Substitutions in an antibody Fv against the flagellar protein FliT

Target, FliT from Bdellovibrionota: MDKLTLLFEEFIMKAITMTEAILECDFSQGTQLDSFTENRERLLQIIEKISVQIDWNEVTDEKRADLNRQIEYIKKLDEKLLVKLQEYQATLKLEIDQTSRSRENIKGYNLNDVK

Starting Fv: VH: QVQLVQSGAEVKKPGSSVKVSCKASGYGIYYHVMHWVRQAPGQGLEWIGYILPRDDSTEYNQKFKDKATITADESTNTAYMELSSLRSEDTAVYYCARFSAFDDYWGQGTLVTVSS VL: DIQMTQSPSTLSASVGDRVTITCSASSSVFLLHWYQQKPGKAPKLLIYTADNLQSGVPARFSGSGSGTEFTLTISSLQPDDFATYYCHQDQYDPDTFGQGTKVEVK

Co-folded model of the target and the binder:
């Protein structure tokens, strides 16, 4: 197997593994989400650079079909990641709204009026 | 979480062979290229070759093509490198490694000493 | 085979110095990586693909370059940075490493 084709497959598998790990991550517990998404994007850019240098005419139909299955799988993971990110963003908005409402309630409370 | 643990140091006589193991934990080796790299005392790093366990495909540095044989056993999650016809110049620390892009997983190294 | 030539082979420096190490490839590559190695330890990745800082590596390390000329820079040398540094290309078989640059106490 040509070296660039081997690297392409290896890096696709790395992207798959990374995206699966991000999907299992609790976004509320860490500041590492930006680092994960940035590293994943850099990896996808490397994969693109490799892809344009591969002589795809020298890749067997069987290997091309296998690579396409892996690419379709990471596309499905991308869709799941987008949904999870959208849910997290919505959760932050709800928490901000609740915190703002709680602060207004506390500001209106007067300990001298309580007994 | 990912760890590569190699077999212990070996002292061998010239002409013999040695098989170094590299057991992976924290991931399955099937889909990931495993590399072997050596470092002779006081010298730099030399790439020996790799295996992709999925299809047992291997590639070797021409310098080591008749010296090293790289294999893998998915059932034990372990890669192996066998060195044949050992000579004193084969004395080195041998590493297994999973690298490429941001991967940075190396075994602890296995010292192989070839002396009479 | 792609020859990787590092310069200098040995560098004497003091804490706080700006350290620059170069790597010259005999043919153009973009999968060029930098490793740090201390005695008795496996190499540790610092920079991958010329200029991407590995997670957990201090920001004083940076990489630059493209084509055949690459540079590793330590902006302000720290005591933990005395080590040997290697460039590595894994774009073409066989993988090749530079001969190493030892950074030692002045």
């Amino acid at each position: 197997m040509d070296k660039l084709t081997l690297l392409f497959e290896e890096f696709i598998m790395k992207a798959i593994t990374m995206t699966e790990a991000i999907l299992e991550c609790d976004f509320s517990q860490g500041t590492q989400l930006d680092s994960f998404t940035e590293n994943r994007e850099r990896l996808l850019q490397i994969i693109e650079k490799i892809s344009v240098q591969i002589d795809w005419n020298e890749v067997t139909d069987e290997k091309r079909a296998d690579l396409n299955r892996q690419i379709e799988y990471i596309k499905k993971l991308d869709e799941k990641l987008l949904v999870k990110l959208q849910e997290y963003q919505a959760t932050l908005k709800l928490e901000i709204d609740q915190t703002s409402r709680s602060r207004e309630n506390i500001k209106g409370y007067n300990l001298n009026d309580v007994k | 979480q990912v760890q590569l643990v190699q077999s212990g140091a070996e002292v061998k006589k010239p002409g013999s062979s040695v098989k170094v193991s590299c057991k992976a934990s924290g991931y399955g080796i099937y889909y990931h290229v495993m590399h072997w790299v050596r470092q002779a005392p006081g010298q730099g790093l030399e790439w020996i070759g790799y295996i992709l366990p999925r299809d047992d495909s291997t590639e070797y540095n021409q310098k080591f093509k008749d010296k090293a044989t790289i294999t893998a056993d998915e059932s034990t999650n372990t890669a192996y490198m066998e060195l044949s016809s050992l000579r004193s110049e084969d004395t080195a620390v041998y590493y297994c490694a999973r690298f490429s892009a941001f991967d940075d997983y190396w075994g602890q190294g296995t010292l192989v000493t070839v002396s009479s | 085979d792609i020859q990787m030539t590092q310069s200098p082979s040995t560098l004497s420096a003091s804490v706080g110095d700006r350290v620059t190490i170069t790597c010259s490839a005999s043919s153009s590559v973009f999968l060029l990586h930098w490793y740090q190695q201390k005695p008795g330890k496996a190499p540790k990745l610092l920079i991958y693909t010329a200029d991407n800082l590995q997670s957990g590596v201090p920001a004083r390390f940076s990489g630059s370059g493209s084509g055949t000329e690459f540079t590793l820079t330590i902006s302000s040398l720290q005591p933990d940075d005395f080590a040997t540094y290697y460039c590595h290309q894994d774009q073409y078989d066989p993988d090749t490493f530079g001969q190493g640059t030892k950074v030692e106490v002045k």

The site is helical. Hydrophobic Leu6, Phe11, Met13, Leu43, Ile46 and Ile50 lie among charged Lys3, Glu9, Glu10, Lys14, Arg42 and Lys49. Target residues carry no prefix; H: and L: mark the antibody's heavy and light chains, each numbered sequentially.

Every effect comes from comparing modelled complexes, so structures and outcomes are computed, not measured. Each mutant is built on the baseline, the best design so far.

Engagement of FliT by the H:R54T, H:S100V, L:F30A mutant is predicted to wane sharply. In CDR-H2, threonine loses the arginine's salt bridges to Glu9 and Asp66. In CDR-H3, valine still packs against Phe11, but the serine's hydrogen bonds to Glu10 and Lys14 disappear. In CDR-L1, alanine gives up the ring's packing on Lys49 and Ile50. Any of these losses could contribute.

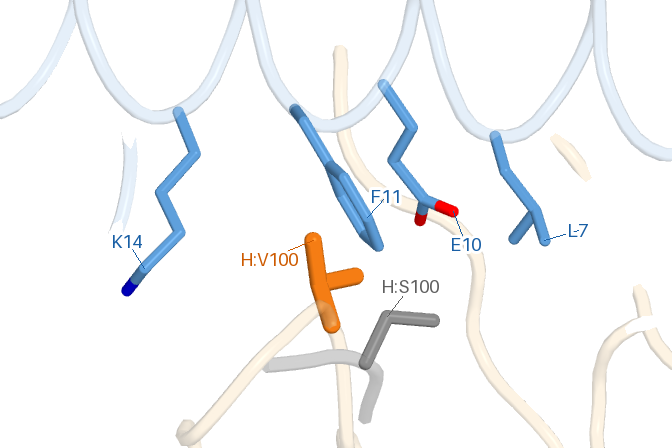
H:S100V near Glu10, Phe11 and Lys14, with the old side chain gray, the new one orange and target residues blue. Dashes in these pictures mark polar contacts in a single prediction; some don't hold up in repeat predictions, and the text doesn't count them.

With H:Y31F, L:F30Y and L:L31I, predicted binding comes out much weaker than the baseline. H:Phe31 keeps the CDR-H1 contact with Met13. L:Tyr30 trades Ile50 for Gln53, while L:Ile31 moves from Phe11 to Ile50, and H:Ser100 also leaves Phe11. Poorer coverage of that hydrophobic ring may explain why such conservative substitutions cost so much.

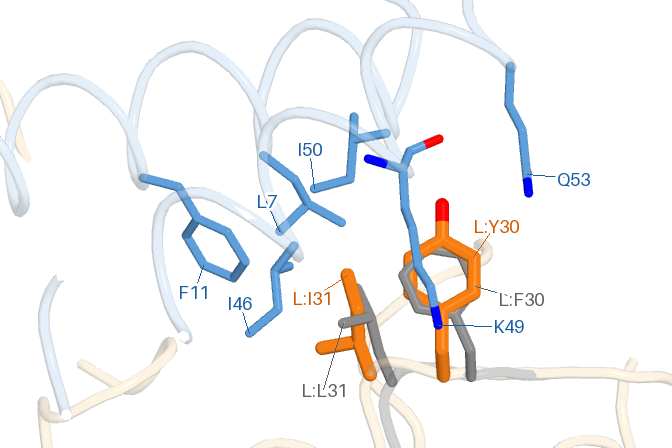
L:F30Y and L:L31I near Phe11, Lys49, Ile50 and Gln53.

Against FliT, the H:Y50T, H:R54T, H:D55T mutant performs worse in the model. H:Tyr50 packs on Lys3 and Leu6, which threonine seems too short to reach, and the H:Arg54 salt bridges go again. Position H:55 has no lasting contact either way.

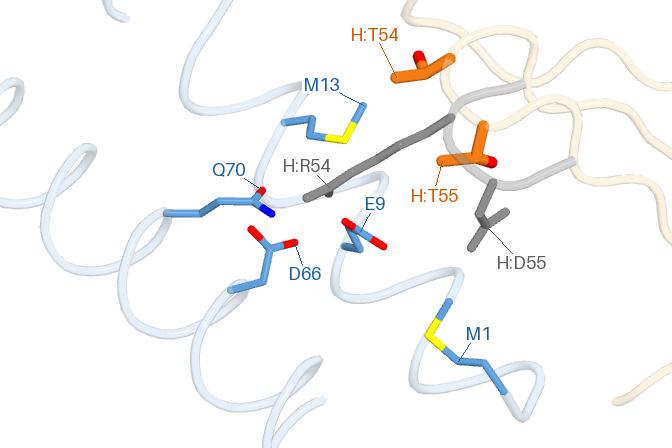
H:R54T and H:D55T near Glu9, Met13 and Asp66.

Calculations indicate that H:V33T, H:Y50L, H:R54F and L:N52Q together are roughly neutral for complex formation. H:Thr33 gives up Leu6 but hydrogen-bonds to Glu10, and H:Leu50 preserves the tyrosine's packing. H:Phe54 replaces salt bridges with packing on Glu9 and Met13, while L:Gln52, in CDR-L2, loses the hydrogen bond to Arg42. Gains and losses plausibly cancel, and the baseline stays.

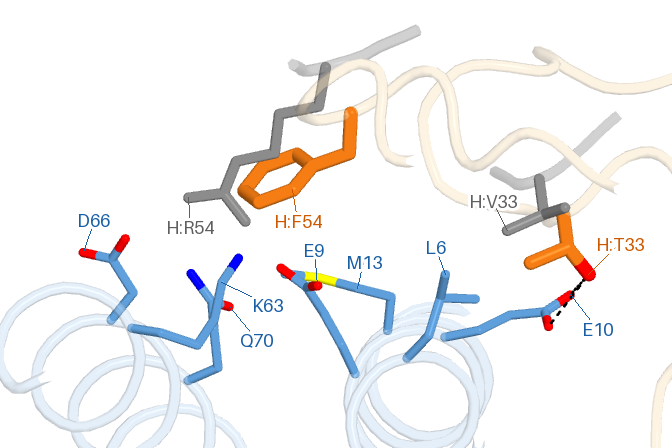
H:R54F and H:V33T near Leu6, Glu9, Glu10 and Met13.

The next mutant carries H:R54V, L:L53S, L:Y92T and L:D93E, and the predicted verdict is strongly destabilizing for binding. H:Val54 has no steady partner, and L:Glu93, in CDR-L3, keeps the aspartate's charge without its salt bridge to Lys3. The other two positions lose only glancing contacts. The Fv shifts, shedding heavy-chain packing on Leu6, Glu10 and Met13.

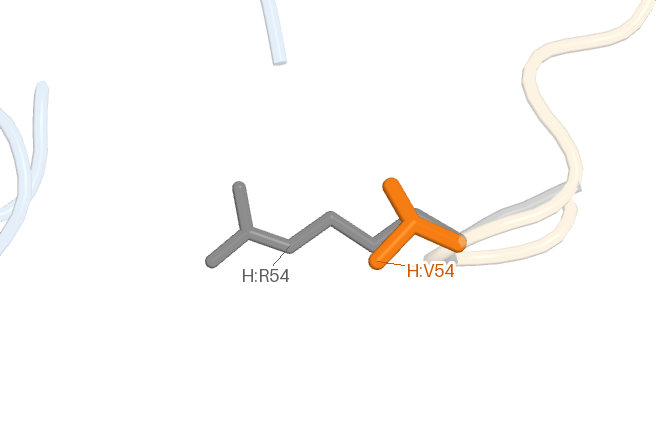
H:R54V, with the old binder laid onto the new pose and no target residue near enough to draw.

Engagement by the L:D90V, L:Y92L, L:D95N mutant falls steeply in the prediction. In the baseline, Lys3 makes a hydrogen bond with the L:Asp90 backbone and a salt bridge with L:Asp95. Removing two negative charges around this lysine may undo an anchor, but the model finds no reliable pose from which to read new contacts.

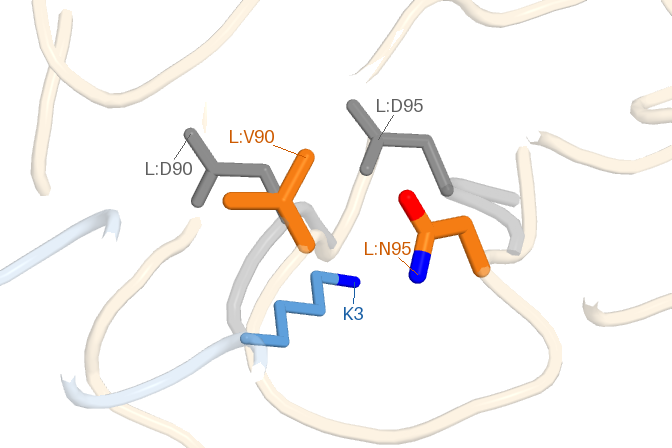
L:D90V and L:D95N near Lys3.

With H:V33N, L:F30T and the framework substitution L:Y48T, modelled binding comes out weaker. H:Asn33 loses the valine's packing on Leu6 and Glu10, L:Thr30 exchanges Ile50 for a hydrogen bond to Gln53, and L:Thr48 only grazes Ile46. The pose moves, bringing H:His32 and H:Arg98 to Glu10 but breaking the bridge from H:Arg54 to Glu9. The new polar contacts apparently fail to cover the losses.

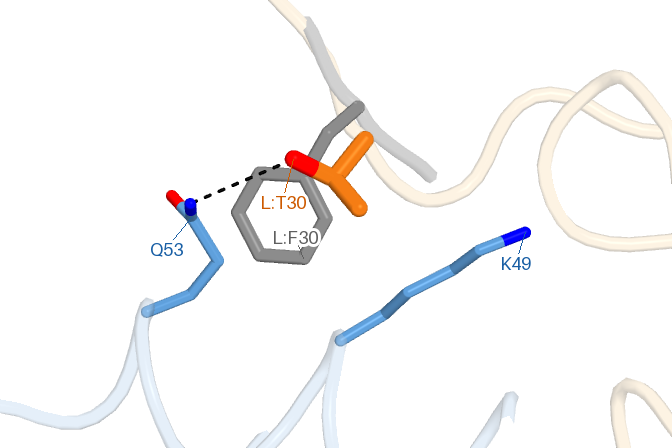
L:F30T near Lys49 and Gln53, with the old binder laid onto the new pose.

The H:Y31G, H:Y50S, H:S100G, L:L31F mutant is expected to perform far worse against FliT. The smaller heavy-chain residues surrender packing on Met13, Lys3 and Leu6, and hydrogen bonds to Glu10 and Lys14. L:Phe31 leaves Phe11 for Ile46 and Ile50, while L:Phe30 and L:Thr49 lose their hold on those isoleucines, suggesting that the added ring displaces its neighbours.

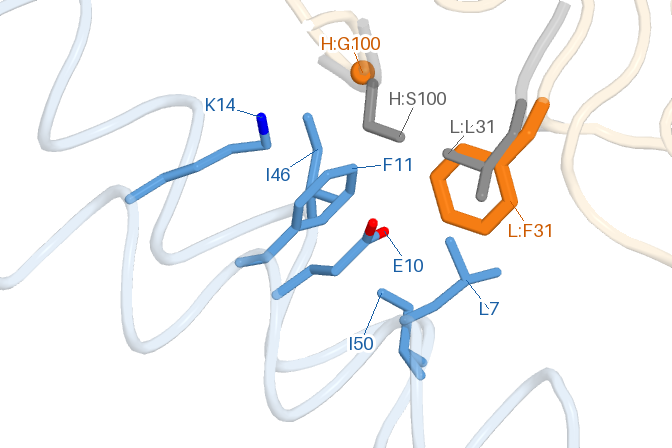
L:L31F and H:S100G near Glu10, Phe11, Lys14, Ile46 and Ile50.

Calculations indicate that H:Y31S, H:S57V, H:A101G and L:D93N together favor complex formation. L:Asn93 still packs on Lys3, with a hydrogen bond replacing the salt bridge. H:Val57 brushes Met1, and the unchanged H:Asp55 now packs on Met1 and pairs with Lys63, though it sits near like-charged Glu9. H:Ser31 and H:Gly101 loosen contact with Met13 and Phe11. The wider CDR-H2 footprint may outweigh that, although no substitution is tested alone. All four enter the baseline.

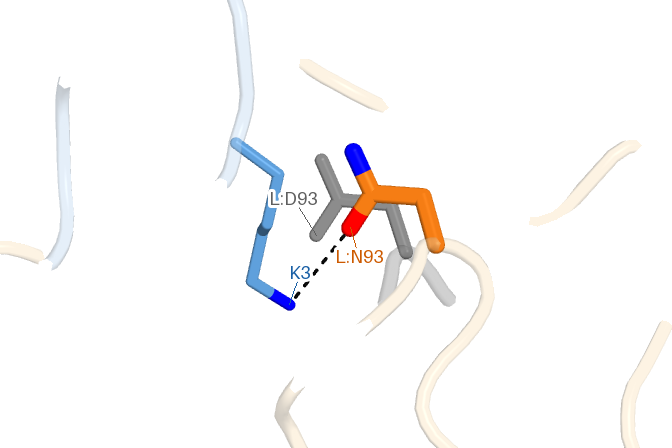
L:D93N near Lys3.

For H:R54F, H:D55S and L:D95W, the computed verdict is strongly destabilizing. The substitutions remove the salt-bridge partners of Glu9, Lys63 and Lys3 at once, and no dependable pose emerges. H:Phe54 appeared earlier in a neutral mutant, so suspicion leans toward the aspartates. Both mutants that replace L:Asp95 have lacked a reliable pose.

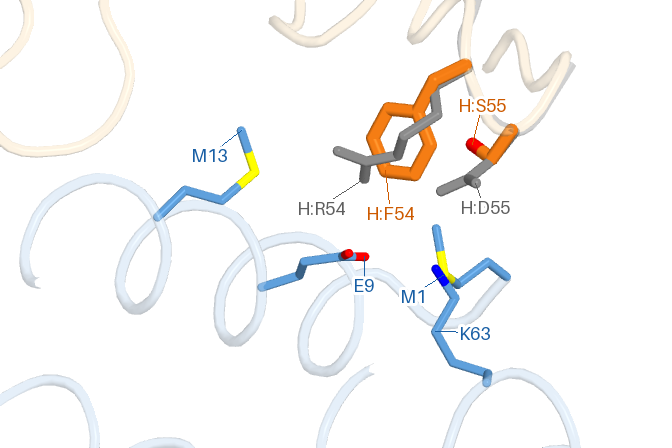
H:R54F and H:D55S near Glu9, Met13 and Lys63, with the mutant laid onto the earlier design's pose.

Engagement by the H:L52A, L:L31Y, L:Y48W, L:D90E mutant is predicted to wane. H:Ala52 keeps the contact with Leu6, and L:Glu90 the backbone bond to Lys3. Where contacts were faint, L:Tyr31 now packs on Leu7 and Phe11, and L:Trp48 on Arg42 and Ile46. H:Ser100 loses its hydrogen bond to Lys14, but otherwise the contacts leave the decline unexplained.

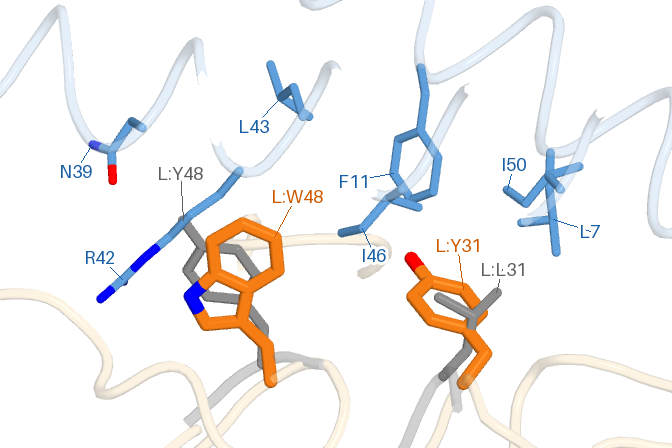
L:Y48W and L:L31Y near Leu7, Phe11, Arg42 and Ile46.

With H:D55A, H:G101E and H:D103T, computed binding comes out far weaker. Alanine and threonine remove the salt bridges to Lys63 and Lys14, respectively. H:Glu101 reaches Phe11 and Ile46, where a carboxylate finds no opposite charge. Moving negative charge away from lysines and onto a hydrophobic patch is a likely cost.

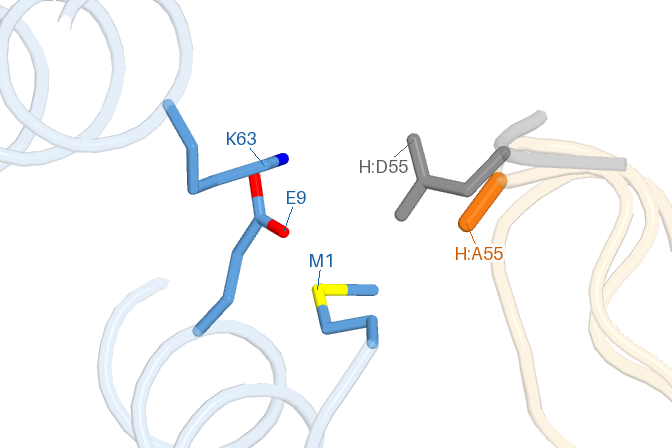
H:D55A near Met1, Glu9 and Lys63.

Against FliT, the H:D55E, H:S100R, H:G101L, L:L31F mutant performs much worse in the model. H:Glu55 keeps the Lys63 bridge but lies near both Glu9 and Asp66. H:Arg100 pairs with Glu10 yet approaches positive Lys3. Together with H:Leu101 and L:Phe31, both now in firmer contact, it also packs on Phe11, while L:Phe30 loses Ile50 and L:Thr49 loses Ile46. Crowding and repulsion probably outweigh the added contacts.

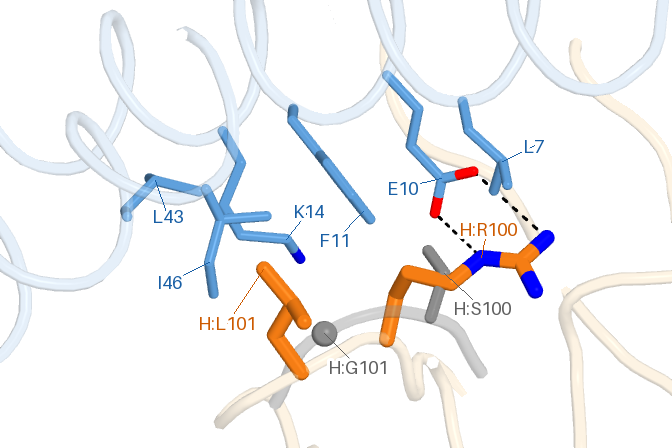
H:S100R and H:G101L near Leu7, Glu10, Phe11, Lys14 and Ile46.

Calculations indicate that H:R54W, L:Y48S and L:D90S disfavor complex formation. H:Trp54 hydrogen-bonds to Glu9 and packs on Met13, but cannot form a salt bridge. L:Ser48 loses the tyrosine's light contacts, while L:Ser90 retains the backbone bond to Lys3. Lost contacts elsewhere, with Met1, Leu6 and Lys14, may add to the cost.

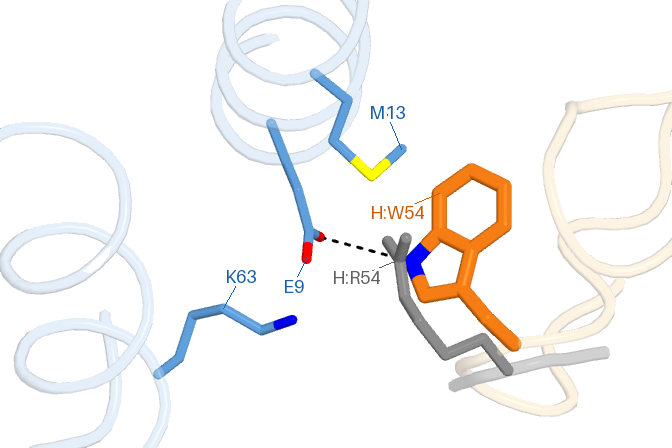
H:R54W near Glu9, Met13 and Lys63.

For H:S31N, H:G101A and L:N52Y, the predicted verdict is stabilizing. H:Asn31 restores packing on Met13, and H:Ala101, the starting residue, rests against Phe11 and Lys14. L:Tyr52 gives up the asparagine's hydrogen bond to Arg42 but keeps the packing, and reaches Asn39, bonding to its side chain and backbone. Arg42 gains contacts with L:Thr49 and H:Phe102, and H:Val57 settles on Met1. The gain may be shared among the three substitutions, and all are kept.

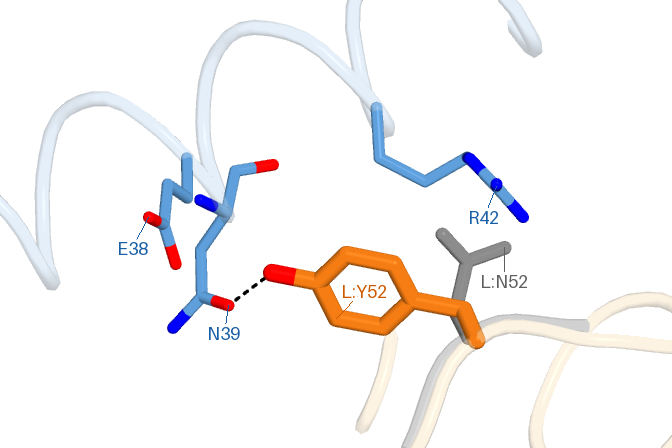
L:N52Y near Glu38, Asn39 and Arg42.

This mutant is the best overall, with a confidently modelled interface and far better predicted binding than the start. Its net substitutions are H:Y31N, H:S57V, L:N52Y and L:D93N.

Final Fv: VH: QVQLVQSGAEVKKPGSSVKVSCKASGYGIYNHVMHWVRQAPGQGLEWIGYILPRDDVTEYNQKFKDKATITADESTNTAYMELSSLRSEDTAVYYCARFSAFDDYWGQGTLVTVSS VL: DIQMTQSPSTLSASVGDRVTITCSASSSVFLLHWYQQKPGKAPKLLIYTADYLQSGVPARFSGSGSGTEFTLTISSLQPDDFATYYCHQDQYNPDTFGQGTKVEVK

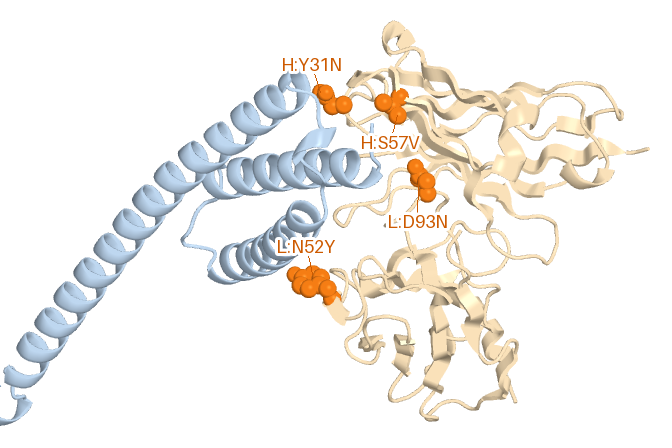
The final complex, with FliT pale blue, the Fv pale orange and side chains that differ from the start as orange spheres.

Because substitutions always come in groups, preferences at single positions remain inferences. The predictions favor charged partners for FliT's charges: L:Asp95 for Lys3, H:Asp103 for Lys14, H:Asp55 for Lys63, L:Asp51 for Arg42 and H:Arg54 for Glu9, although phenylalanine at H:54 is tolerated in one combination. Neutral hydrogen bonding suits L:Asn93 at Lys3, H:Ser100 at Glu10 and L:Tyr52 at Asn39.

For packing, they favor H:Val33 and a large hydrophobic side chain at H:50 over Leu6, H:Asn31 on Met13, H:Val57 on Met1, H:Phe102 on Leu43 and L:Phe30 on Ile50. Around Phe11 they favor modest size, with serine at H:100, alanine at H:101 and leucine at L:31. They argue against bulky or charged additions around that ring, short side chains at H:50 and H:54, and stripping the aspartates that face FliT's lysines at L:95, H:55 and H:103.